Biochemist: The target is the anti-sigma factor antagonist from Desulfocurvibacter africanus: MDMEDRKENGRLVIRVSGRLDSATAPRFEERLMAAISGGEKRIAVNFESLEYISSAGLRVLLKAARELKTAGGGLALCCMRDYIREVFDLSGFVSIIPVVATEGEALNKIG

The starting nanobody, numbered sequentially along its chain, is: DVQLVESGGGLVQPGGSLRLSCAASESIVSLGNMAWYRQGPGEQRELVAVIFLDGLAFYADSVKGRFTISRDNAKNMVYLLMSNLRPEDTAVYYCNRLGYEPWGQGTQVTVSS

Structure prediction before any mutation:
């Protein structure tokens, strides 16, 4: 699992590639929590290169979404391949975390 | 095959409270993360709350602050405490393992004056 990040007009964009499972989710959580504690309030996660996500990865996203909302900001997910999007659809997590098609839409969603 | 039995629904006035229960035929520790879903008249089934194996819980915005999901691993029970109920909460409520088969029969909650 690899992560690349950049800033876009005061919003953090994190591109995640590979797998988000019980072995890799702790490292993803550390990055997100460090960003939030460092003052980031608006985060977009680009999943274009994500190959797999388990409930461990979903848990990290839900925690981050809650923390960002409490801080007055937000989290949005974007660019999922169809089979990754199906995990969010099956679980119903799309009703809790914004999932959009493009990075531009994600940036608009988080303000 | 795992069986999930929901109970505790009923007719309640707006502002009222109900506690839903879900009994599992297998260990809910073995089943893992658990959730409550609901399906209103003519609507798609939607996620209401999720509780992870470690007890961390998350909620749909429509119920946040009013509903509390909990689990009792020793009794193989999952609960949904609903307070300040609104007519919009009228639905059949289902306990489930994050959308996987099987589904129980659900328990009807009706919020009406």
């Amino acid at each position: 699992m690899d992560m690349e990040d950049r800033k876009e007009n005061g919003r953090l964009v994190i591109r995640v590639s590979g797998r988000l499972d019980s072995a890799t989710a702790p490292r993803f959580e550390e990055r997100l929590m460090a960003a939030i504690s460092g003052g980031e309030k608006r985060i977009a996660v680009n999943f274009e290169s994500l190959e797999y996500i388990s409930s461990a990865g979903l848990r990290v996203l839900l925690k981050a979404a809650r923390e960002l909302k409490t801080a007055g900001g937000g989290l949005a997910l974007c660019c999922m391949r169809d089979y990754i999007r199906e995990v969010f659809d099956l679980s119903g997590f799309v009703s809790i975390i914004p999932v959009v098609a493009t990075e531009g839409e994600a940036l608009n969603k988080i303000g | 095959d795992v069986q999930l039995v929901e109970s505790g629904g009923g007719l309640v006035q707006p502002g009222g409270s109900l506690r839903l229960s879900c009994a599992a035929s297998e260990s809910i520790v073995s089943l893992g993360n658990m959730a409550w879903y609901r399906q209103g008249p003519g609507e798609q089934r939607e996620l209401v709350a999720v509780i992870f194996l470690d007890g961390l819980a998350f909620y749909a915005d429509s119920v946040k602050g009013r509903f509390t999901i909990s689990r009792d691993n020793a009794k193989n029970m999952v609960y949904l405490l609903m307070s300040n109920l609104r007519p919009e909460d009228t639905a059949v409520y289902y306990c489930n393992r994050l959308g996987y088969e099987p589904w129980g029969q659900g328990t009807q909650v009706t919020v009406s004056s």

Structural biologist: All the structures and binding effects discussed here are computed predictions rather than measurements.

Biochemist: What does Leu56→Ile do in the binder's CDR2?

Structural biologist: It is expected to reduce affinity greatly. Leu56 grazes target Arg59 and Arg66, whereas Ile56 brushes target Ser55 in a different pose. Branching nearer the backbone may disturb the loop, since such light contacts hardly explain the loss.

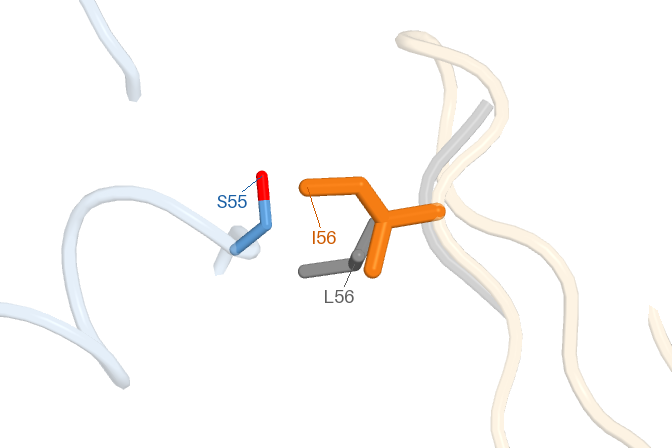
Leu56→Ile near target Ser55, with the parent laid onto the new pose; the old side chain is gray, the new one orange and target residues blue. Only one of the repeated predictions is pictured each time, with dashes for its possible hydrogen bonds; only those that persist from model to model count as bonds in the text.

Biochemist: And Val50→Met/Phe58→Trp/Tyr100→Ile, across CDR2 and CDR3?

Structural biologist: That is predicted to be very harmful. In the parent, Val50 rests on target Phe93, Phe58 lies against target Leu62, Lys63 and Arg66, and Tyr100 has no consistent partner. The mutant cannot be placed reliably, and no substitution can be blamed individually.

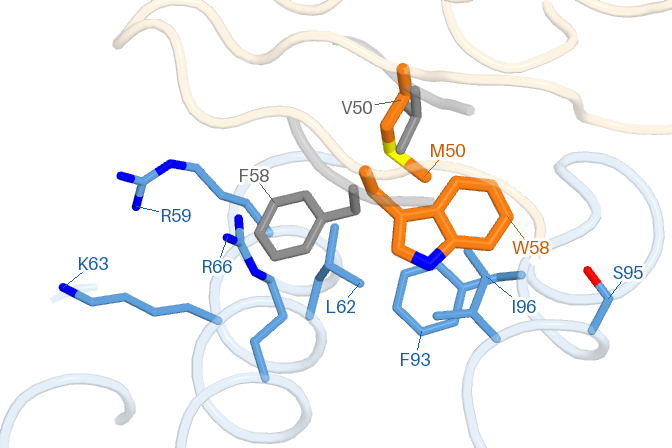
Phe58→Trp and Val50→Met, with target Leu62, Lys63, Arg66, Phe93 and Ile96.

Biochemist: What about Leu98→Ile in CDR3?

Structural biologist: It is expected to reduce affinity sharply. Leu98 sits against target Phe93, and with isoleucine no convincing complex emerges. Both side chains are hydrophobic and equal in size, so shape probably matters here.

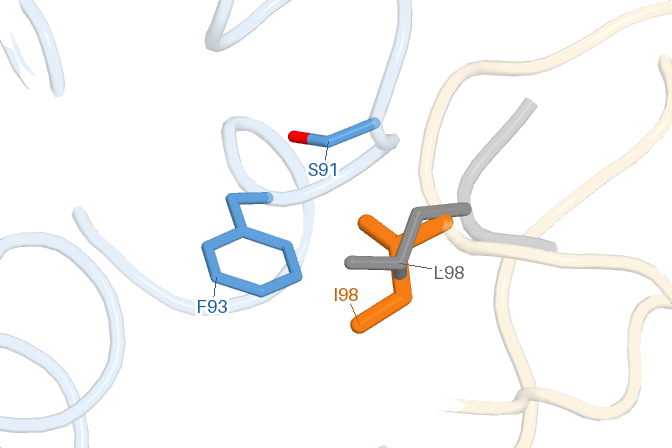
Leu98→Ile beside target Ser91 and Phe93.

Biochemist: Next door, how does Gly99→Val fare?

Structural biologist: It is predicted to be harmful. Gly99 skims target Leu90, while Val99 skims target Leu58, and binder Val50 loses its packing against target Phe93. Adding a side chain may nudge the binder out of position.

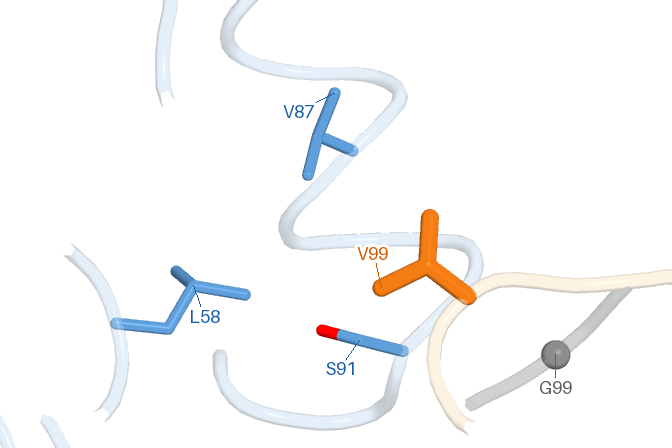
Gly99→Val with target Leu58, Val87 and Ser91, the parent laid onto the new pose.

Biochemist: What happens with Phe52→Pro in CDR2?

Structural biologist: A large loss of affinity is expected. Phe52 covers target Arg59 and Leu62, and the mutant has no dependable pose. Proline removes the aromatic surface and constrains the backbone, and either could be responsible.

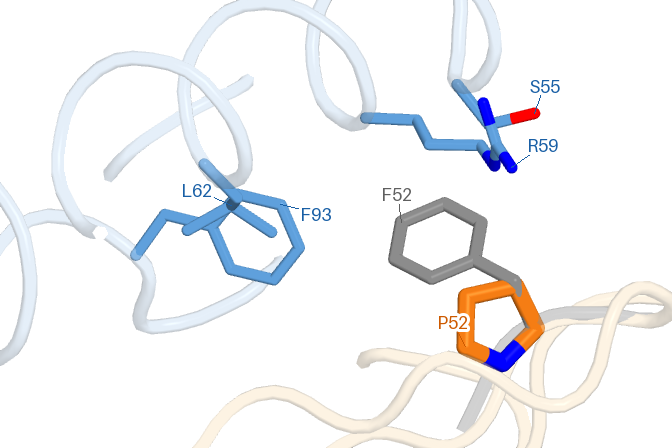
Phe52→Pro laid onto the parent's pose, with target Ser55, Arg59, Leu62 and Phe93.

Biochemist: And Phe52→Arg/Leu98→Asp/Tyr100→Gln?

Structural biologist: This mutant is predicted to be severely harmful, and its position on the target is uncertain. Charges replace the nonpolar side chains that meet target Leu62 and Phe93. Burying them would plausibly be costly, though the substitutions are not separated here.

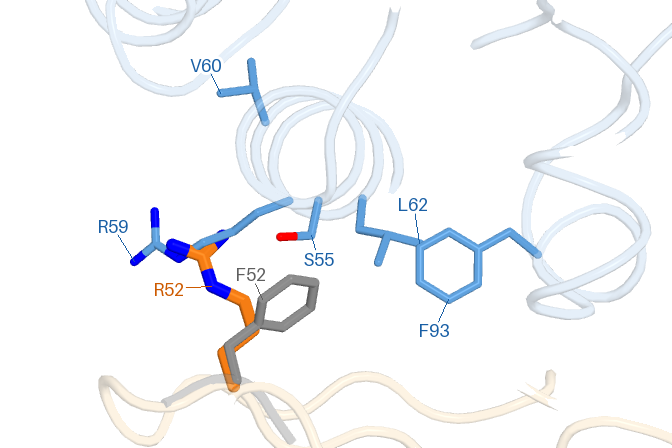
Phe52→Arg laid onto the parent's pose, near target Arg59, Leu62 and Phe93.

Biochemist: What does Val29→Ser do in CDR1?

Structural biologist: It is expected to enhance affinity, and this mutant becomes the parent. Neither valine nor serine touches the target consistently, so contacts do not explain the gain. A small polar residue might suit the loop's conformation better.

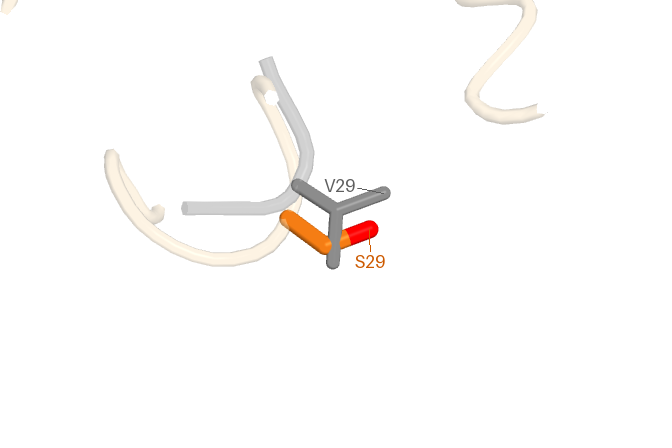
Val29→Ser, with no target residue close enough to draw.

Biochemist: On that parent, what about Asn33→His/Leu56→Ile/Gly99→Trp?

Structural biologist: Together they are predicted to be very harmful. The parent's Asn33, in CDR1, hydrogen-bonds to target Ser55, Leu56 now leans on target Arg59, and Gly99 grazes target Leu90. The mutant yields no trustworthy complex. Ile56 is already unfavorable alone, but the bulky new rings may contribute.

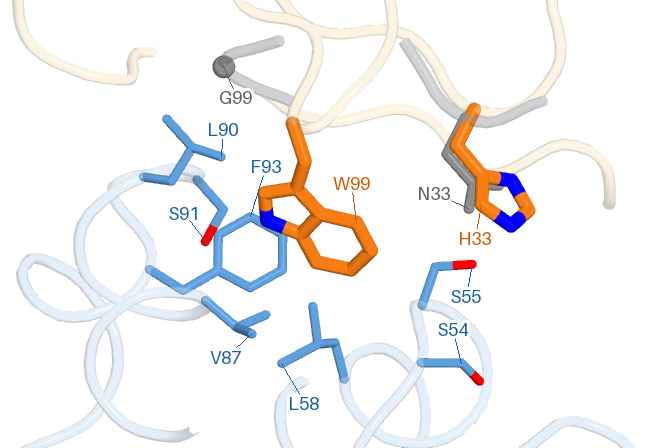
Gly99→Trp and Asn33→His laid onto the parent's pose, with target Ser55, Leu58, Leu90 and Ser91.

Biochemist: How about Val50→Met/Phe58→Trp/Tyr59→Lys, all in CDR2?

Structural biologist: The combination is predicted to be helpful and is carried forward as the parent. Met50 keeps valine's contact with target Phe93 and also reaches Ile96. Trp58 keeps target Leu62 but trades Lys63 and Arg66 for Ile96. Tyr59 only brushes that isoleucine, and Lys59 has no regular partner.

Elsewhere, binder Phe52 gains packing against target Ser55 and Leu58, and binder Asp54 against target Arg59, while framework Leu47 loses target Phe93. The larger side chains at 50 and 58 may cover this hydrophobic patch better. Yet the same pair fares badly alongside Ile100, without Ser29 or Lys59, so its value seems to depend on context.

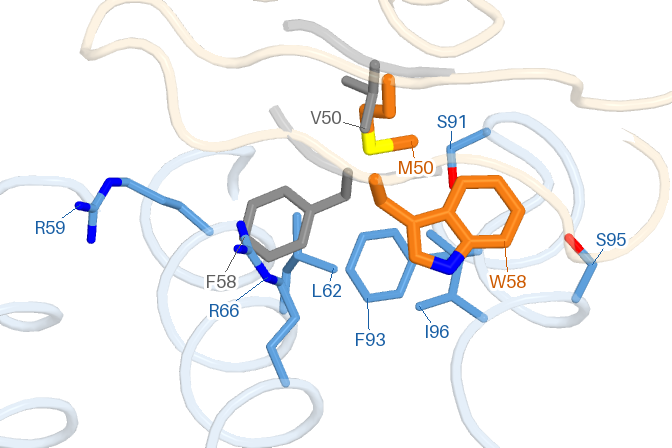
Phe58→Trp and Val50→Met among target Leu62, Arg66, Phe93 and Ile96.

Biochemist: What comes of Asn33→Asp/Asp54→Ser/Gly99→Arg?

Structural biologist: It is expected to reduce affinity substantially. Asp33 retains the hydrogen bond to target Ser55 and adds packing there, and binder Tyr100 settles against target Leu90. However, Ser54 merely grazes target Arg59 where Asp54 forms a salt bridge, and Arg99 gives up glycine's light contacts. The bridge from framework Asp61 to target Lys69 also disappears. Losing these charge pairs probably outweighs the added packing.

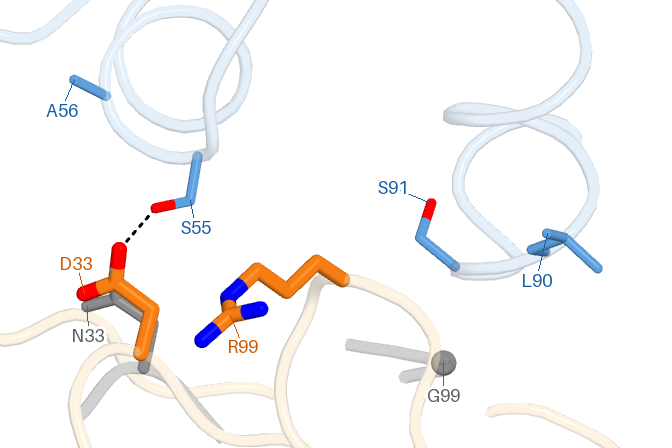
Asn33→Asp and Gly99→Arg, with target Ser55, Ala56, Leu90 and Ser91.

Biochemist: And Gly99→Asn by itself?

Structural biologist: Asparagine is predicted to be strongly harmful, leaving no well-defined pose. Gly99 only skims target Leu90 and Ser91. Since polar asparagine and nonpolar valine are both unfavorable, the loop may need glycine's small size or backbone freedom.

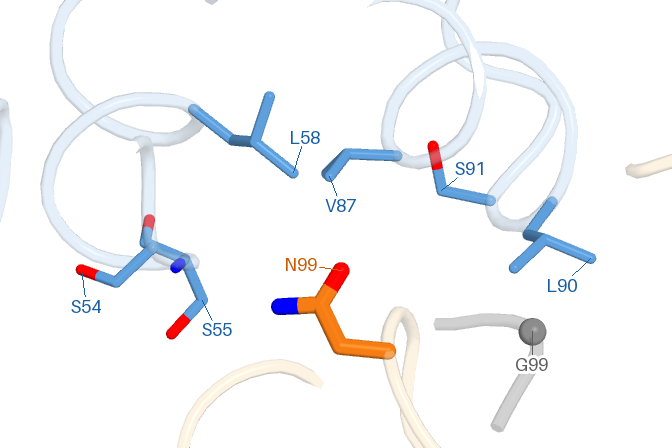
Gly99→Asn laid onto the parent's pose, near target Val87, Leu90 and Ser91.

Biochemist: What about Leu56→Met/Gly99→His/Tyr100→Met?

Structural biologist: Affinity is expected to fall steeply. In this parent, Leu56 nestles among target Arg59, Leu62, Lys63 and Arg66, and Tyr100 brushes target Val87. The mutant's contacts are too uncertain to interpret. Replacing Gly99 could be enough, so the methionines cannot be judged.

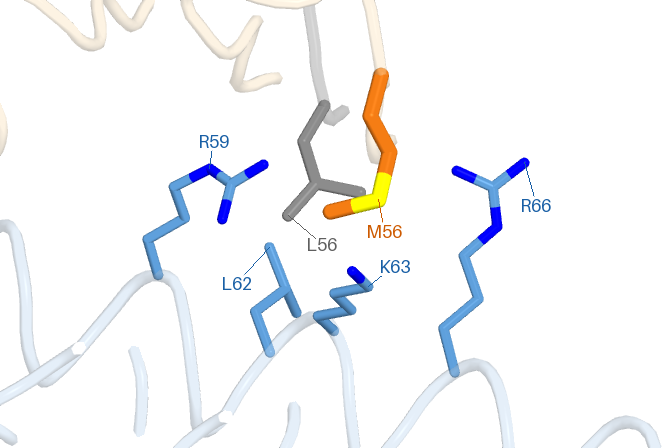
Leu56→Met with target Arg59, Leu62, Lys63 and Arg66.

Biochemist: How does Met50→Val/Leu98→Gly/Gly99→Ala turn out?

Structural biologist: It is predicted to be very harmful, with no reliable placement. Returning to valine may forfeit Met50's reach to target Ile96, while moving the glycine along CDR3 may reshape the loop beside target Leu90 and Ser91.

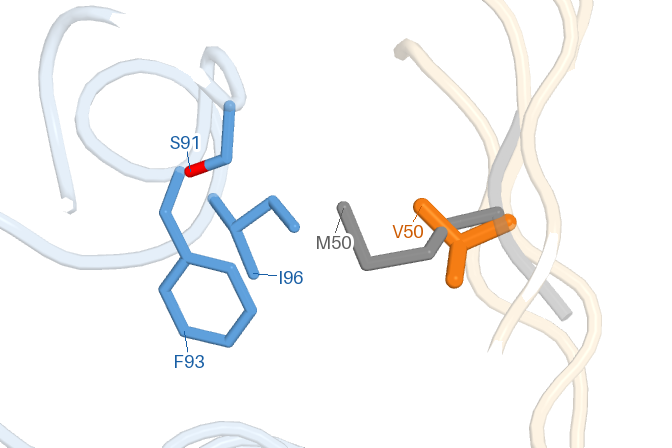
Met50→Val laid onto the parent's pose, with target Ser91, Phe93 and Ile96.

Biochemist: And Phe52→Gln/Asp54→Gly/Ala57→Ile in CDR2?

Structural biologist: These are expected to reduce affinity drastically. They remove the ring lying across target Ser55, Leu58, Arg59 and Leu62, and the carboxylate paired with that arginine. Ala57 hydrogen-bonds to target Arg66 through its backbone, which isoleucine could still do, but there is no credible pose to confirm it.

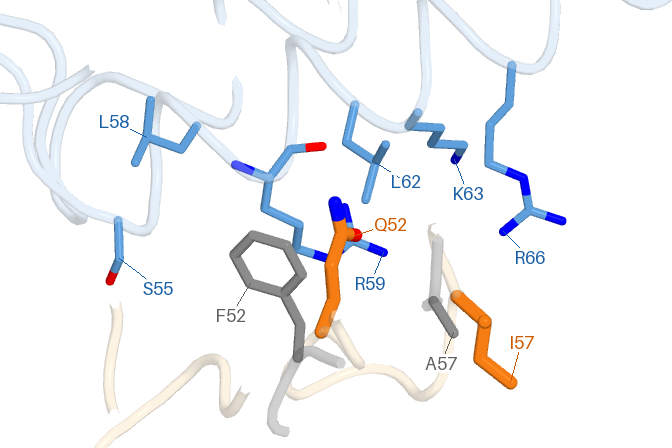
Phe52→Gln and Ala57→Ile laid onto the parent's pose, with target Leu58, Arg59, Leu62 and Arg66.

Biochemist: What does Leu98→Gly do alone?

Structural biologist: It is predicted to be highly harmful, and no clear binding arrangement remains. Leu98 now only brushes target Ser55, Leu90 and Ser91, so direct contacts explain little. With isoleucine also unfavorable, leucine may be supporting the shape of CDR3.

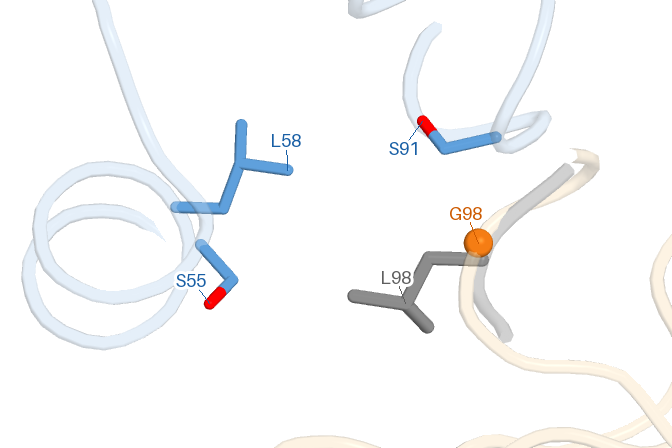
Leu98→Gly laid onto the parent's pose, near target Ser55, Leu58 and Ser91.

Biochemist: What about Asn33→Thr/Leu56→Arg/Trp58→Phe?

Structural biologist: That mutant is expected to reduce affinity greatly, and its pose is unresolved. Threonine may miss Asn33's hydrogen bond to target Ser55, and phenylalanine offers less surface to target Leu62 and Ile96. Arg56 would also bring positive charge beside target Arg59, Lys63 and Arg66. Any of these could contribute.

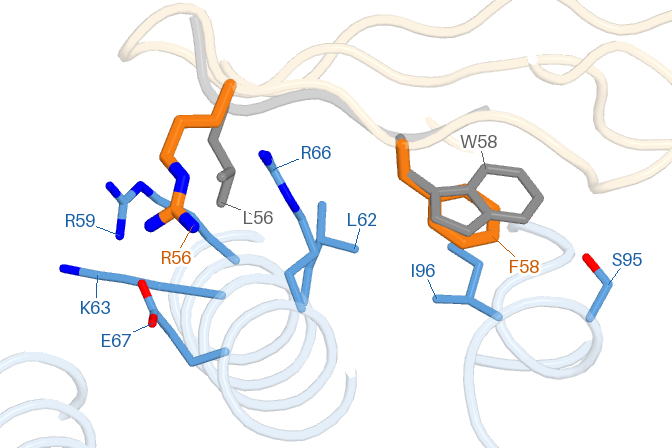
Leu56→Arg and Trp58→Phe laid onto the parent's pose, with target Arg59, Leu62, Lys63, Arg66 and Ile96.

Biochemist: Which design comes out best overall?

Structural biologist: The one carrying Val29→Ser/Val50→Met/Phe58→Trp/Tyr59→Lys, which has a confidently modelled interface and is predicted to bind far better than the start: DVQLVESGGGLVQPGGSLRLSCAASESISSLGNMAWYRQGPGEQRELVAMIFLDGLAWKADSVKGRFTISRDNAKNMVYLLMSNLRPEDTAVYYCNRLGYEPWGQGTQVTVSS

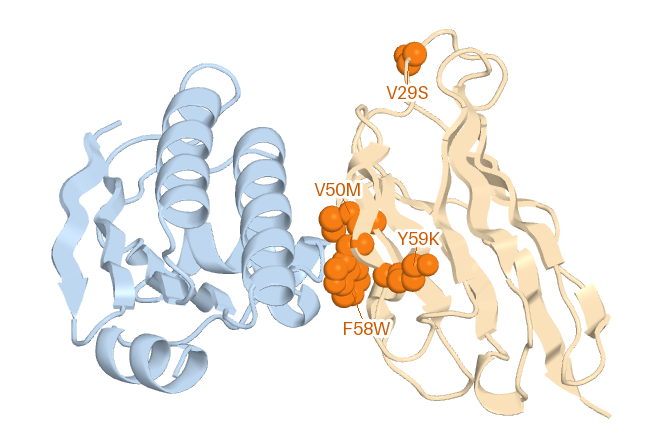
The whole final complex, with the target pale blue, the binder pale orange and side chains that differ from the start as orange spheres.

Biochemist: So what does this target want from a binder?

Structural biologist: The predictions favor hydrophobic coverage of its helices. Binder Phe52 and Trp58 lay aromatic rings against target Leu62, and binder Leu56 fits between that leucine and the long basic side chains nearby. Binder Met50 reaches target Phe93 and Ile96, with framework Leu47 against target Gly92 and Ile96.

Around this patch, they favor acidic binder Asp54 and Asp61 opposite target Arg59 and Lys69, respectively. Hydrogen bonds run from binder Asn33 to target Ser55, from framework Tyr37 to the backbone of target Ser91, and from the backbone of binder Ala57 to target Arg66. Serine is preferred over valine at binder position 29, despite making no steady contact.

Within the binder, the predictions argue most directly against isoleucine at 56, proline at 52, and replacing Leu98 or Gly99, however light the contacts of that pair look. Putting charges at the hydrophobic positions or removing Asp54 also looks unfavorable, though that evidence comes only from combined substitutions.